Redesigning a nanobody against a Hibiscus syriacus protein

The target is suppressor of RPS4-RLD 1-like isoform X1 from Hibiscus syriacus, possibly a single domain of it: MLQMLKEDPTNPGSLILRGTAYALQREPEAAIADFTKTIQSKPSAVEAWRRRGRAQATLRKFIETIEDLTAALGFEPDSADILHERDSFFNPSL

The starting nanobody, numbered sequentially along its chain, is: DVQLQASGGGSVQAGGSLRLSCVASQNIFRIILMGWYRQVPGSQRERVALIVLGPIDYAGSVEGRFTISRDNAKNSIYLQMNNLKPEDSAVYYCRAVNLRSYWGQGTQVTVSS

Predicted starting complex, target first:
């Protein structure tokens, strides 16, 4: 799949697919770049915000994770899954 | 607490223009999402134009006709609405989001044929 995407894709679906593949290969910076391109062209792409948030967290960028998940909730405010995901980053060990 | 005050609505003929304004009573730190929604009676509130951590999202029905902008010094956002159509008639609401969600009062826009 990544081999077939050697050219820099421009459509949001292809960018999410390549970014997800980068994240699975533990290349979070490349994943973030692809999700960012998706968001710039289609800011309503909720999955791109969620996946970028997760990739930010693997780099220990927790403020950015919370911002990305909050942006996703701006489009899907009733999503229990996104709410729970964001909440998991608020709770330092007491 | 923070209040959002929307203004600029009114009645206009089709093809006309209106500019909506929304001012916050205090600076809202770390705004992640801000913009405009609209609602006609009997329907759910729908997004119109949003600024989300920089990128701008327009509903397809308004793209090319409406422009959202922000003035941080005045704690304000604006919606310039050009080439208005009767289908744009609605109550328009402004919204700002950080970890809390803030809504303004609605301002009525009525577009006549």
């Amino acid at each position: 799949m990544l081999q077939m995407l050697k050219e820099d894709p421009t459509n949001p679906g292809s960018l999410i697919l390549r970014g997800t593949a980068y994240a699975l290969q533990r290349e979070p910076e490349a994943a973030i770049a692809d999700f960012t391109k998706t968001i710039q062209s289609k800011p309503s792409a909720v999955e791109a915000w969620r996946r970028r948030g997760r990739a930010q967290a693997t780099l220990r960028k927790f403020i950015e994770t919370i911002e990305d998940l909050t942006a996703a909730l701006g489009f899907e405010p009733d999503s229990a899954d996104i709410l729970h995901e964001r909440d998991s980053f608020f709770n330092p060990s007491l | 607490d923070v209040q959002l005050q929307a203004s600029g609505g009114g009645s206009v003929q089709a093809g006309g223009s209106l500019r909506l304004s929304c001012v916050a009573s205090q600076n809202i730190f770390r705004i992640i999402l801000m913009g405009w929604y609209r609602q006609v009676p009997g329907s759910q509130r729908e997004r119109v134009a949003l600024i989300v951590l920089g990128p701008i999202d327009y509903a397809g029905s308004v793209e090319g006709r409406f422009t959202i902008s922000r003035d941080n010094a005045k704690n304000s956002i604006y919606l310039q609405m050009n080439n208005l159509k009767p289908e744009d008639s609605a109550v328009y609401y402004c919204r700002a989001v950080n970890l809390r969600s803030y809504w303004g009062q609605g301002t009525q826009v009525t577009v006549s044929s």

Every structure and change in binding described here is a computer model's prediction, and none has been measured.

What does the replacement P55A do in the nanobody's CDR2 loop? It is predicted to strengthen binding. Proline and alanine both rest against P43, in a loop of the target, so the contacts do not explain the gain. Removing proline's ring may let the binder's backbone settle more comfortably. This mutant becomes the current lead.

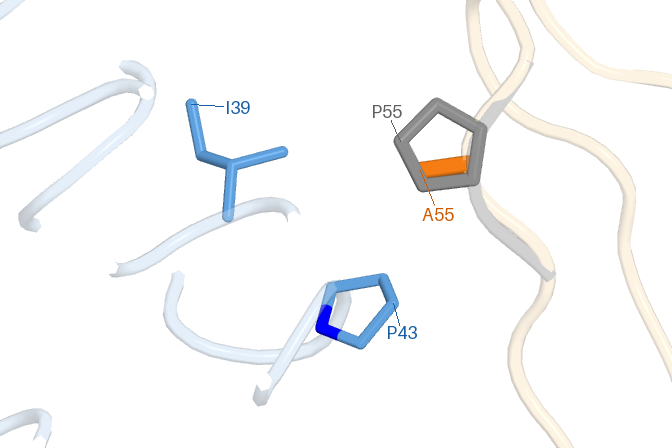
P55A near the target's I39 and P43, with the old side chain in gray, the new one in orange and target residues in blue. Here and below, any dashes link polar atoms that lie close in one sampled model; the text counts only contacts that most of the models share.

How does L99R, in CDR3, compare with the current lead? Predicted binding weakens. The binder's leucine lies against the target's F90, and arginine keeps that contact but brings a positive charge close to the target's R86. Repulsion between the two arginines is the likely cost, and L99 stays.

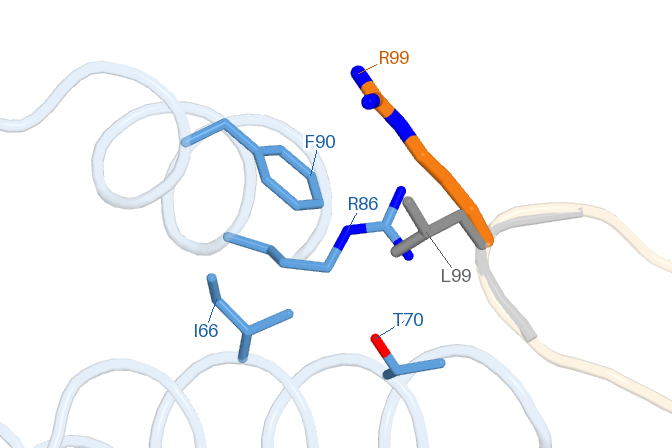
L99R with the target's I66, T70, R86 and F90.

What happens when CDR2 takes V52F, L53V and A55S together? The mutant is predicted to weaken binding sharply, and the model cannot place it reliably on the target. In the current lead, V52 nestles against the target's W49, A71 and F75, L53 meets W49 and E67, and A55 touches P43. A bulkier residue at 52, a shorter one at 53 or a more polar one at 55 could each disturb that fit, but their effects cannot be separated. None is kept.

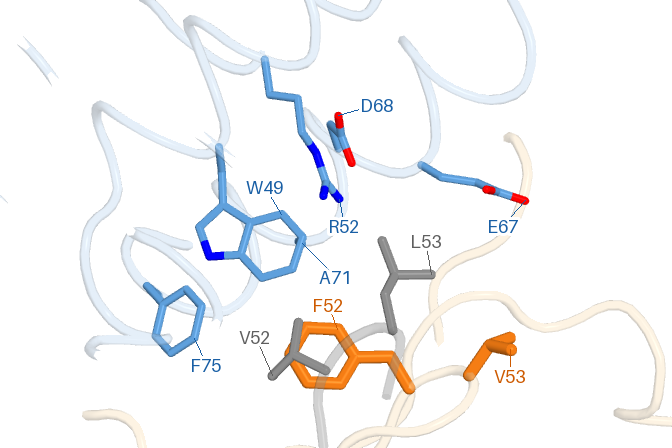
V52F and L53V with the target's W49, R52, E67, D68, A71 and F75.

What about L33F in CDR1, combined with R95F and V97I in CDR3? Together they are expected to weaken binding. F33 extends leucine's contact with the target's G74 to A71 and F75, and I97 leans on T70 and L73 where valine only grazed T70. The binder's Y37 also reaches the target's P77, and the backbone at 98 and 99 gains hydrogen bonds to the target's R86.

Against that, F95 lies on G74 and P77 but cannot make arginine's hydrogen bond to the G74 backbone. The binder's I32 also loses A71, and its L53 loses E67. These losses may outweigh the added hydrophobic contact, and the set is dropped.

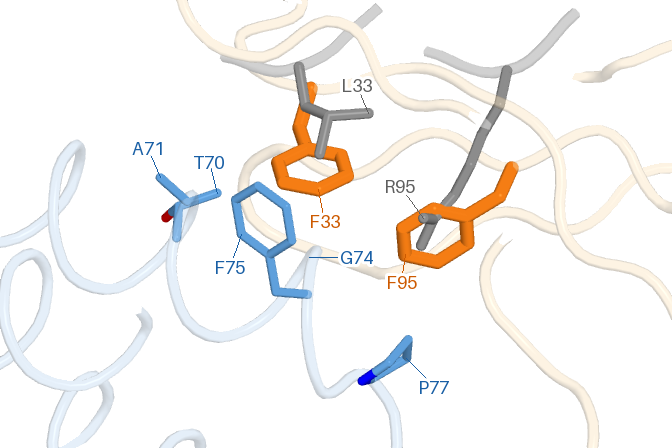
L33F and R95F with the target's T70, A71, G74, F75 and P77.

What is the effect of L33G on its own? The model predicts much weaker binding and finds no dependable arrangement for the complex. The binder's leucine covers G74, a spot on a target helix with no side chain of its own. Putting a glycine opposite probably leaves a gap, and may loosen CDR1 as well. The current lead stands.

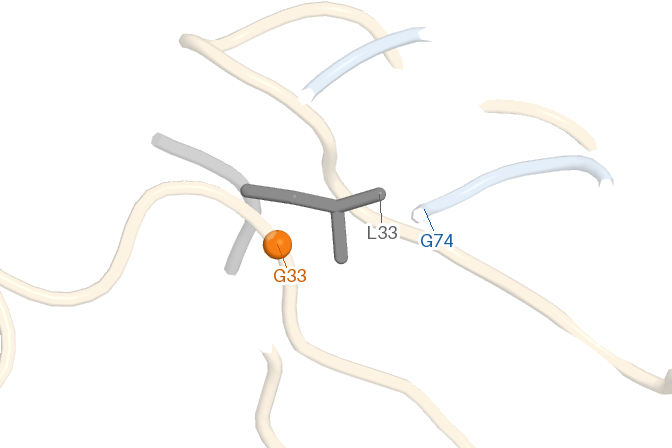
L33G with the target's G74.

Does N98S, in CDR3, change anything? It is predicted to weaken binding. Asparagine only brushes the target's T70 and R86, and serine brushes T70 alone. The clearer changes are nearby, where the binder's R95 loses its hydrogen bond to the target's G74 and L99 comes away from F90. Position 98 may therefore help set the shape of the loop, and serine is not kept.

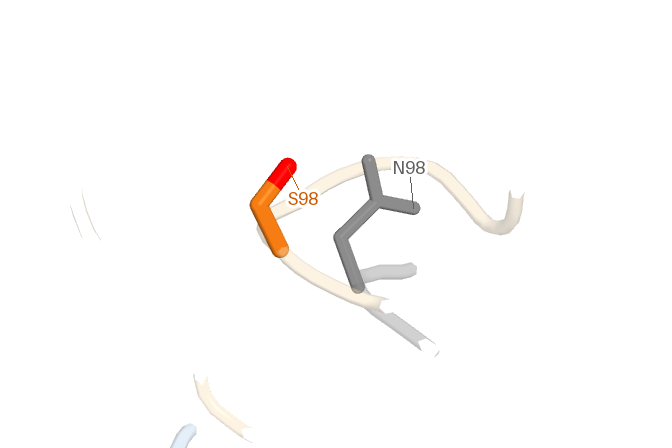
N98S, with no target residue near enough to be drawn.

How does the CDR3 replacement R95K fare? Computed binding is weaker. Arginine donates a hydrogen bond to the backbone of the target's G74, whereas lysine holds no consistent contact with the target. Both are positive, so arginine's longer reach and flat, hydrogen-bonding tip seem to matter more than charge alone. R95 stays.

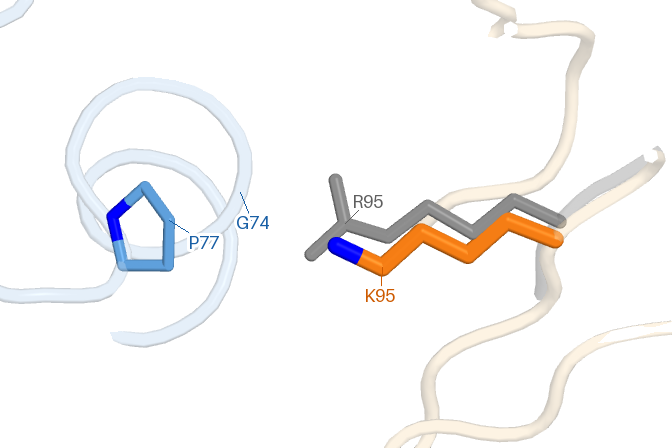
R95K with the target's G74 and P77.

What do L53P and I56P in CDR2 do alongside R95L? They are predicted to weaken binding greatly, leaving the nanobody without a well-defined position. In the current lead, L53 sits on the target's W49 and E67, I56 skims P43, and R95 bonds to G74. Leucine cannot make that bond, and the prolines may distort CDR2, though no single replacement can be blamed. All are discarded.

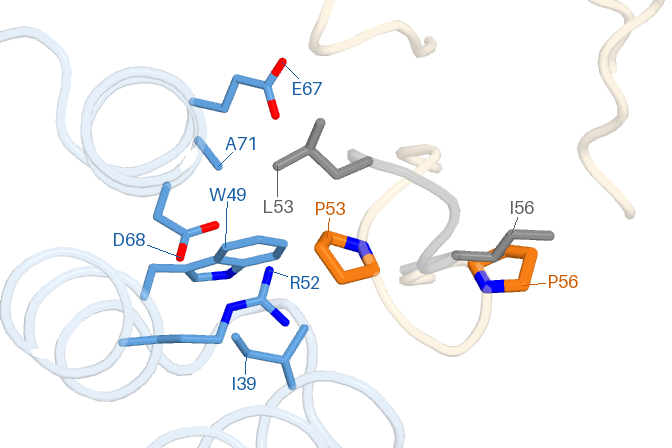
L53P and I56P, laid onto the earlier design's pose, with the target's I39, W49, R52, E67, D68 and A71.

What does L33F do by itself? This mutant is predicted to strengthen binding. Where leucine touches only the target's G74, the flat ring spreads over A71, G74 and F75, a good match for a shallow, nonpolar stretch of helix. The binder's backbone at N98 and L99 gains hydrogen bonds to the target's R86, while framework residue R47 loses contact with F75.

The mutant becomes the current lead. It also suggests that the earlier combination containing L33F was held back by R95F, V97I or both.

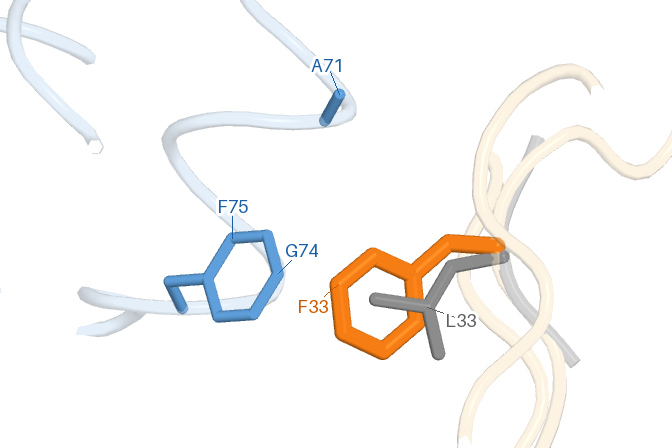
L33F with the target's A71, G74 and F75.

How does N98D compare? Predicted binding is essentially unchanged. A negative charge might seem a natural partner for the target's R86, but no salt bridge appears. Aspartate simply keeps the hydrogen bond that asparagine makes through its backbone, so the current lead retains N98.

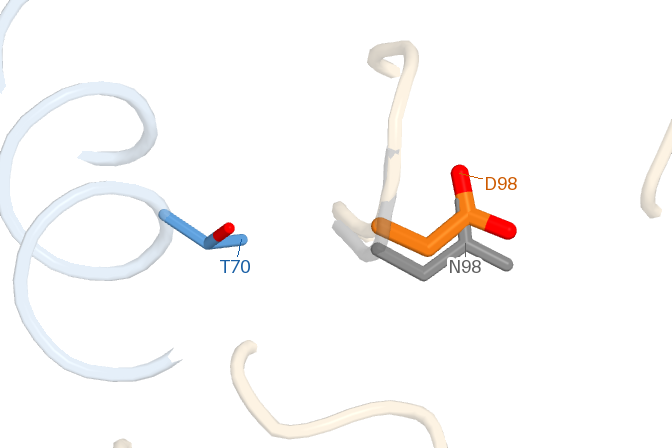
N98D with the target's T70.

And L53F, in CDR2? It is expected to weaken binding substantially. Leucine contacts both W49 and E67 on the target, while phenylalanine keeps only W49, and the binder's I32 slips off A71. The rigid ring may fit poorly beside the target's charged R52, E67 and D68, nudging CDR1 out of place. It is not carried forward.

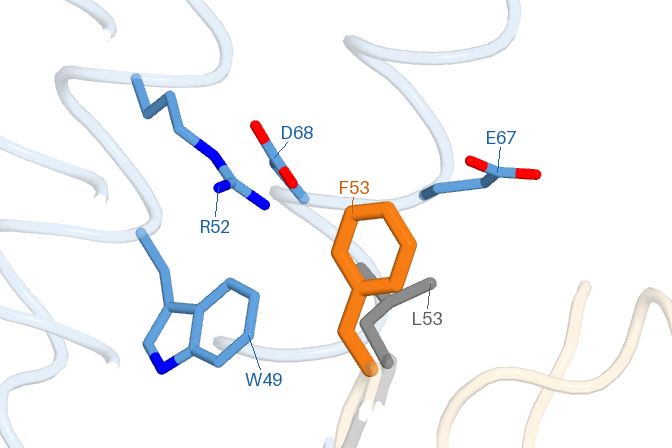
L53F with the target's W49, R52, E67 and D68.

What comes of F33H? The prediction is a large weakening of binding. Histidine still covers the target's A71, G74 and F75, and even adds a hydrogen bond to the A71 backbone, but the binder's backbone bonds from 98 and 99 to R86 disappear. Burying a more polar ring on this nonpolar patch probably costs more than the new bond returns. F33 stays.

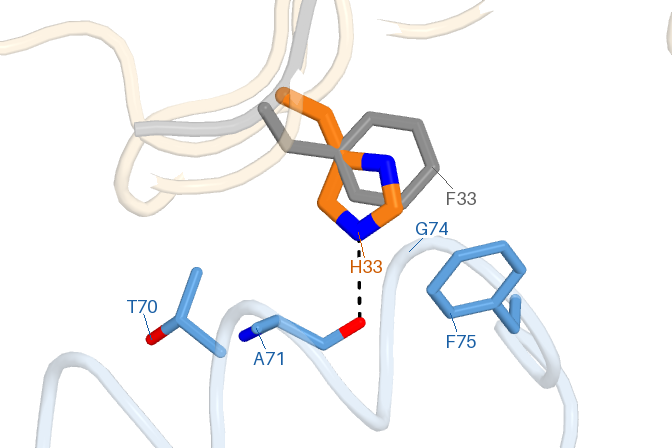
F33H with the target's T70, A71, G74 and F75.

What happens with L53K and A55L in CDR2, plus N98T in CDR3? The combination is predicted to strengthen binding. K53 keeps leucine's contacts with the target's W49 and E67 and adds salt bridges to E67 and D68, despite coming near the positive R52. Lysine suits such a site, with a flexible hydrocarbon stem for the tryptophan and a charged tip for the acids.

L55 reaches the target's I39 as well as P43, extending the hydrophobic contact, and T98 preserves the backbone bond to R86. The new CDR2 contacts are a plausible source of the gain, but no replacement is tested alone. All three pass into the current lead.

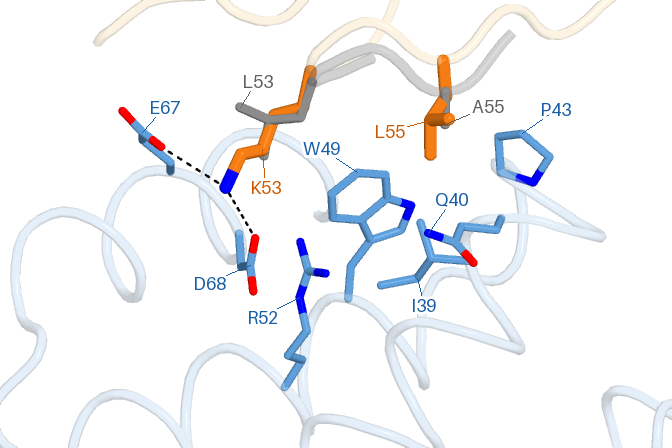
L53K and A55L with the target's I39, Q40, P43, W49, R52, E67 and D68.

How do V52I and D57G in CDR2 fare with L99I in CDR3? Modelled binding weakens markedly. I52 holds the target's W49 and F75 but loses valine's contact with A71, and G57 gives up aspartate's contact with P43. I99 keeps leucine's interactions with R86 and F90. Elsewhere the binder's I32 leaves T70 and its R47 regains F75, hinting that the nanobody has shifted. The set is rejected.

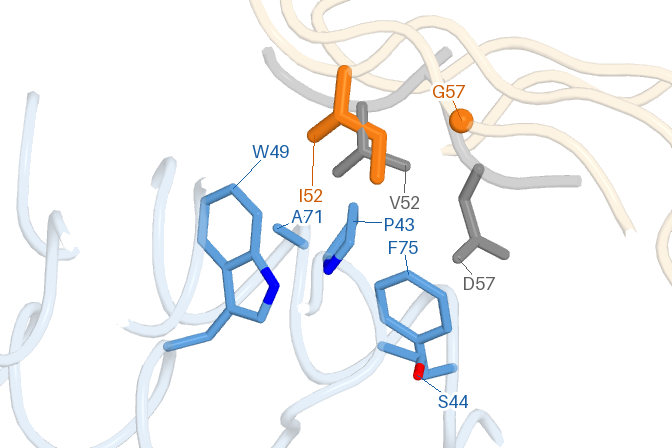
V52I and D57G with the target's P43, S44, W49, A71 and F75.

What does L99I do alone? It leaves predicted binding about where it was. The backbone bond to the target's R86 survives, and the contact with F90 drops out at no evident cost. This points to V52I, D57G or both as the likely trouble in the previous mutant. The current lead keeps L99.

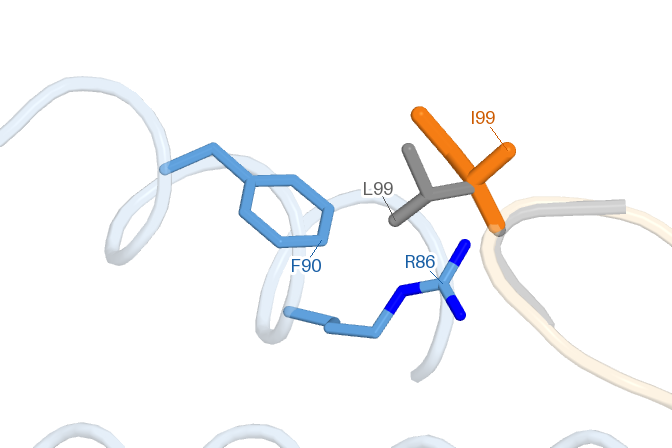
L99I with the target's R86 and F90.

What about V97R, in CDR3? It is predicted to weaken binding severely. In the current lead, valine rests on the target's G74. Arginine loses that contact and sits close to the target's R86, while the binder's F33 comes off A71. As at position 99, like charges probably repel, and here the longer side chain may also crowd the interface. V97 stays.

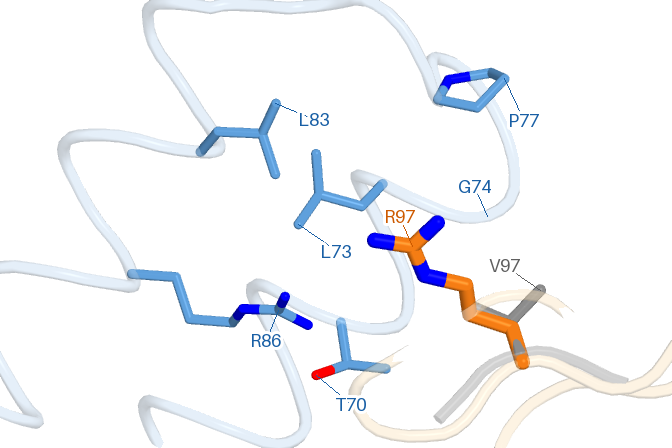
V97R with the target's T70, L73, G74, P77, L83 and R86.

What results from F33Y, D57N and R95T, spread across the CDRs? Binding is predicted to be far weaker, and no reliable complex emerges. In the current lead, F33 covers the target's A71, G74 and F75, D57 touches P43, and R95 both lies against G74 and bonds to its backbone. Tyrosine adds a polar hydroxyl, asparagine removes a charge and threonine lacks arginine's reach. Any of these could contribute, and none is retained.

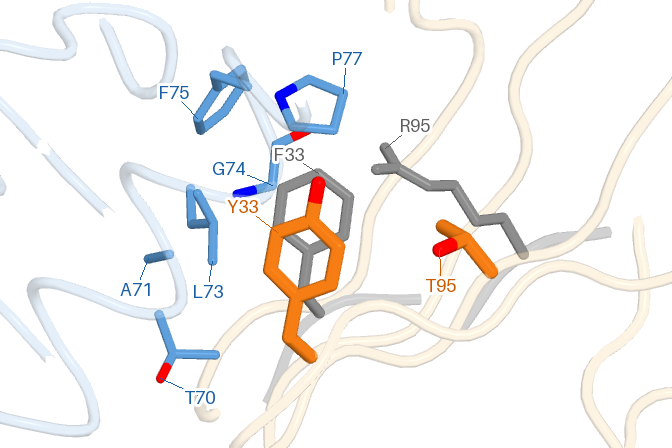
F33Y and R95T with the target's T70, A71, L73, G74, F75 and P77.

How does F33W compare with the current lead? The model expects it to weaken binding considerably. Tryptophan keeps the target's A71 and G74 and forms a hydrogen bond to the A71 backbone, but it loses F75, and the neighboring I32 loses A71. The larger ring seems too big to lie where phenylalanine does, and as with histidine, the added bond does not appear to compensate. F33 is kept.

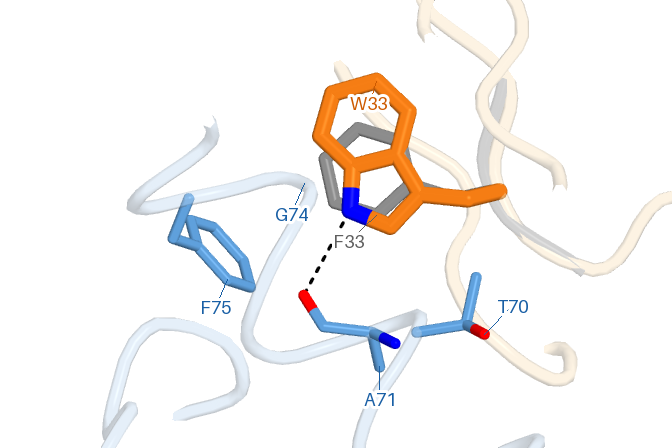
F33W with the target's T70, A71, G74 and F75.

The best design overall carries L33F, L53K, P55L (by way of alanine) and N98T. It has a confidently modelled interface and is predicted to bind far more strongly than the starting nanobody.

Its sequence is: DVQLQASGGGSVQAGGSLRLSCVASQNIFRIIFMGWYRQVPGSQRERVALIVKGLIDYAGSVEGRFTISRDNAKNSIYLQMNNLKPEDSAVYYCRAVTLRSYWGQGTQVTVSS

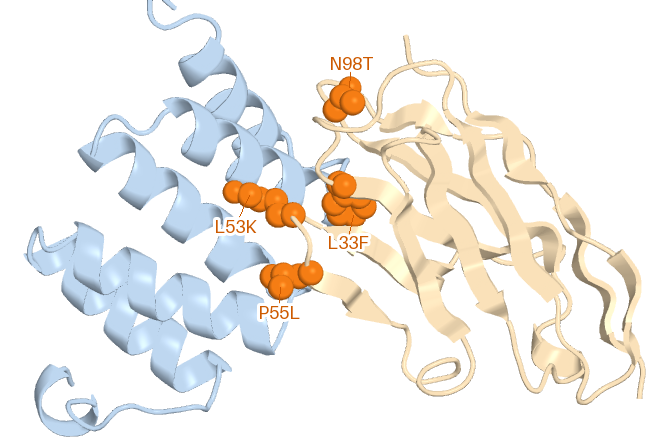
The whole final complex, with the target in pale blue, the binder in pale orange and side chains that differ from the start as orange spheres.

The predictions favor a binder that closely covers the target's helical patch at A71, G74 and F75. Phenylalanine fits best among the residues tried at binder position 33, supported by the nonpolar I32, L50, V52 and V97, while arginine at 95 supplies a hydrogen bond to the G74 backbone. In CDR2, the favored combination has a flexible, positive residue at 53 for the target's W49, E67 and D68, and a hydrophobic one at 55 for I39 and P43, with D57 left in place. CDR3 meets the target's R86 through its backbone at 98 and 99, where leucine and isoleucine serve about equally at 99.

The same predictions argue against glycine, a polar ring or an oversized ring at 33, phenylalanine at 53, serine at 98 and replacing R95. They also disfavor a positive charge at 97 or 99, next to the target's R86.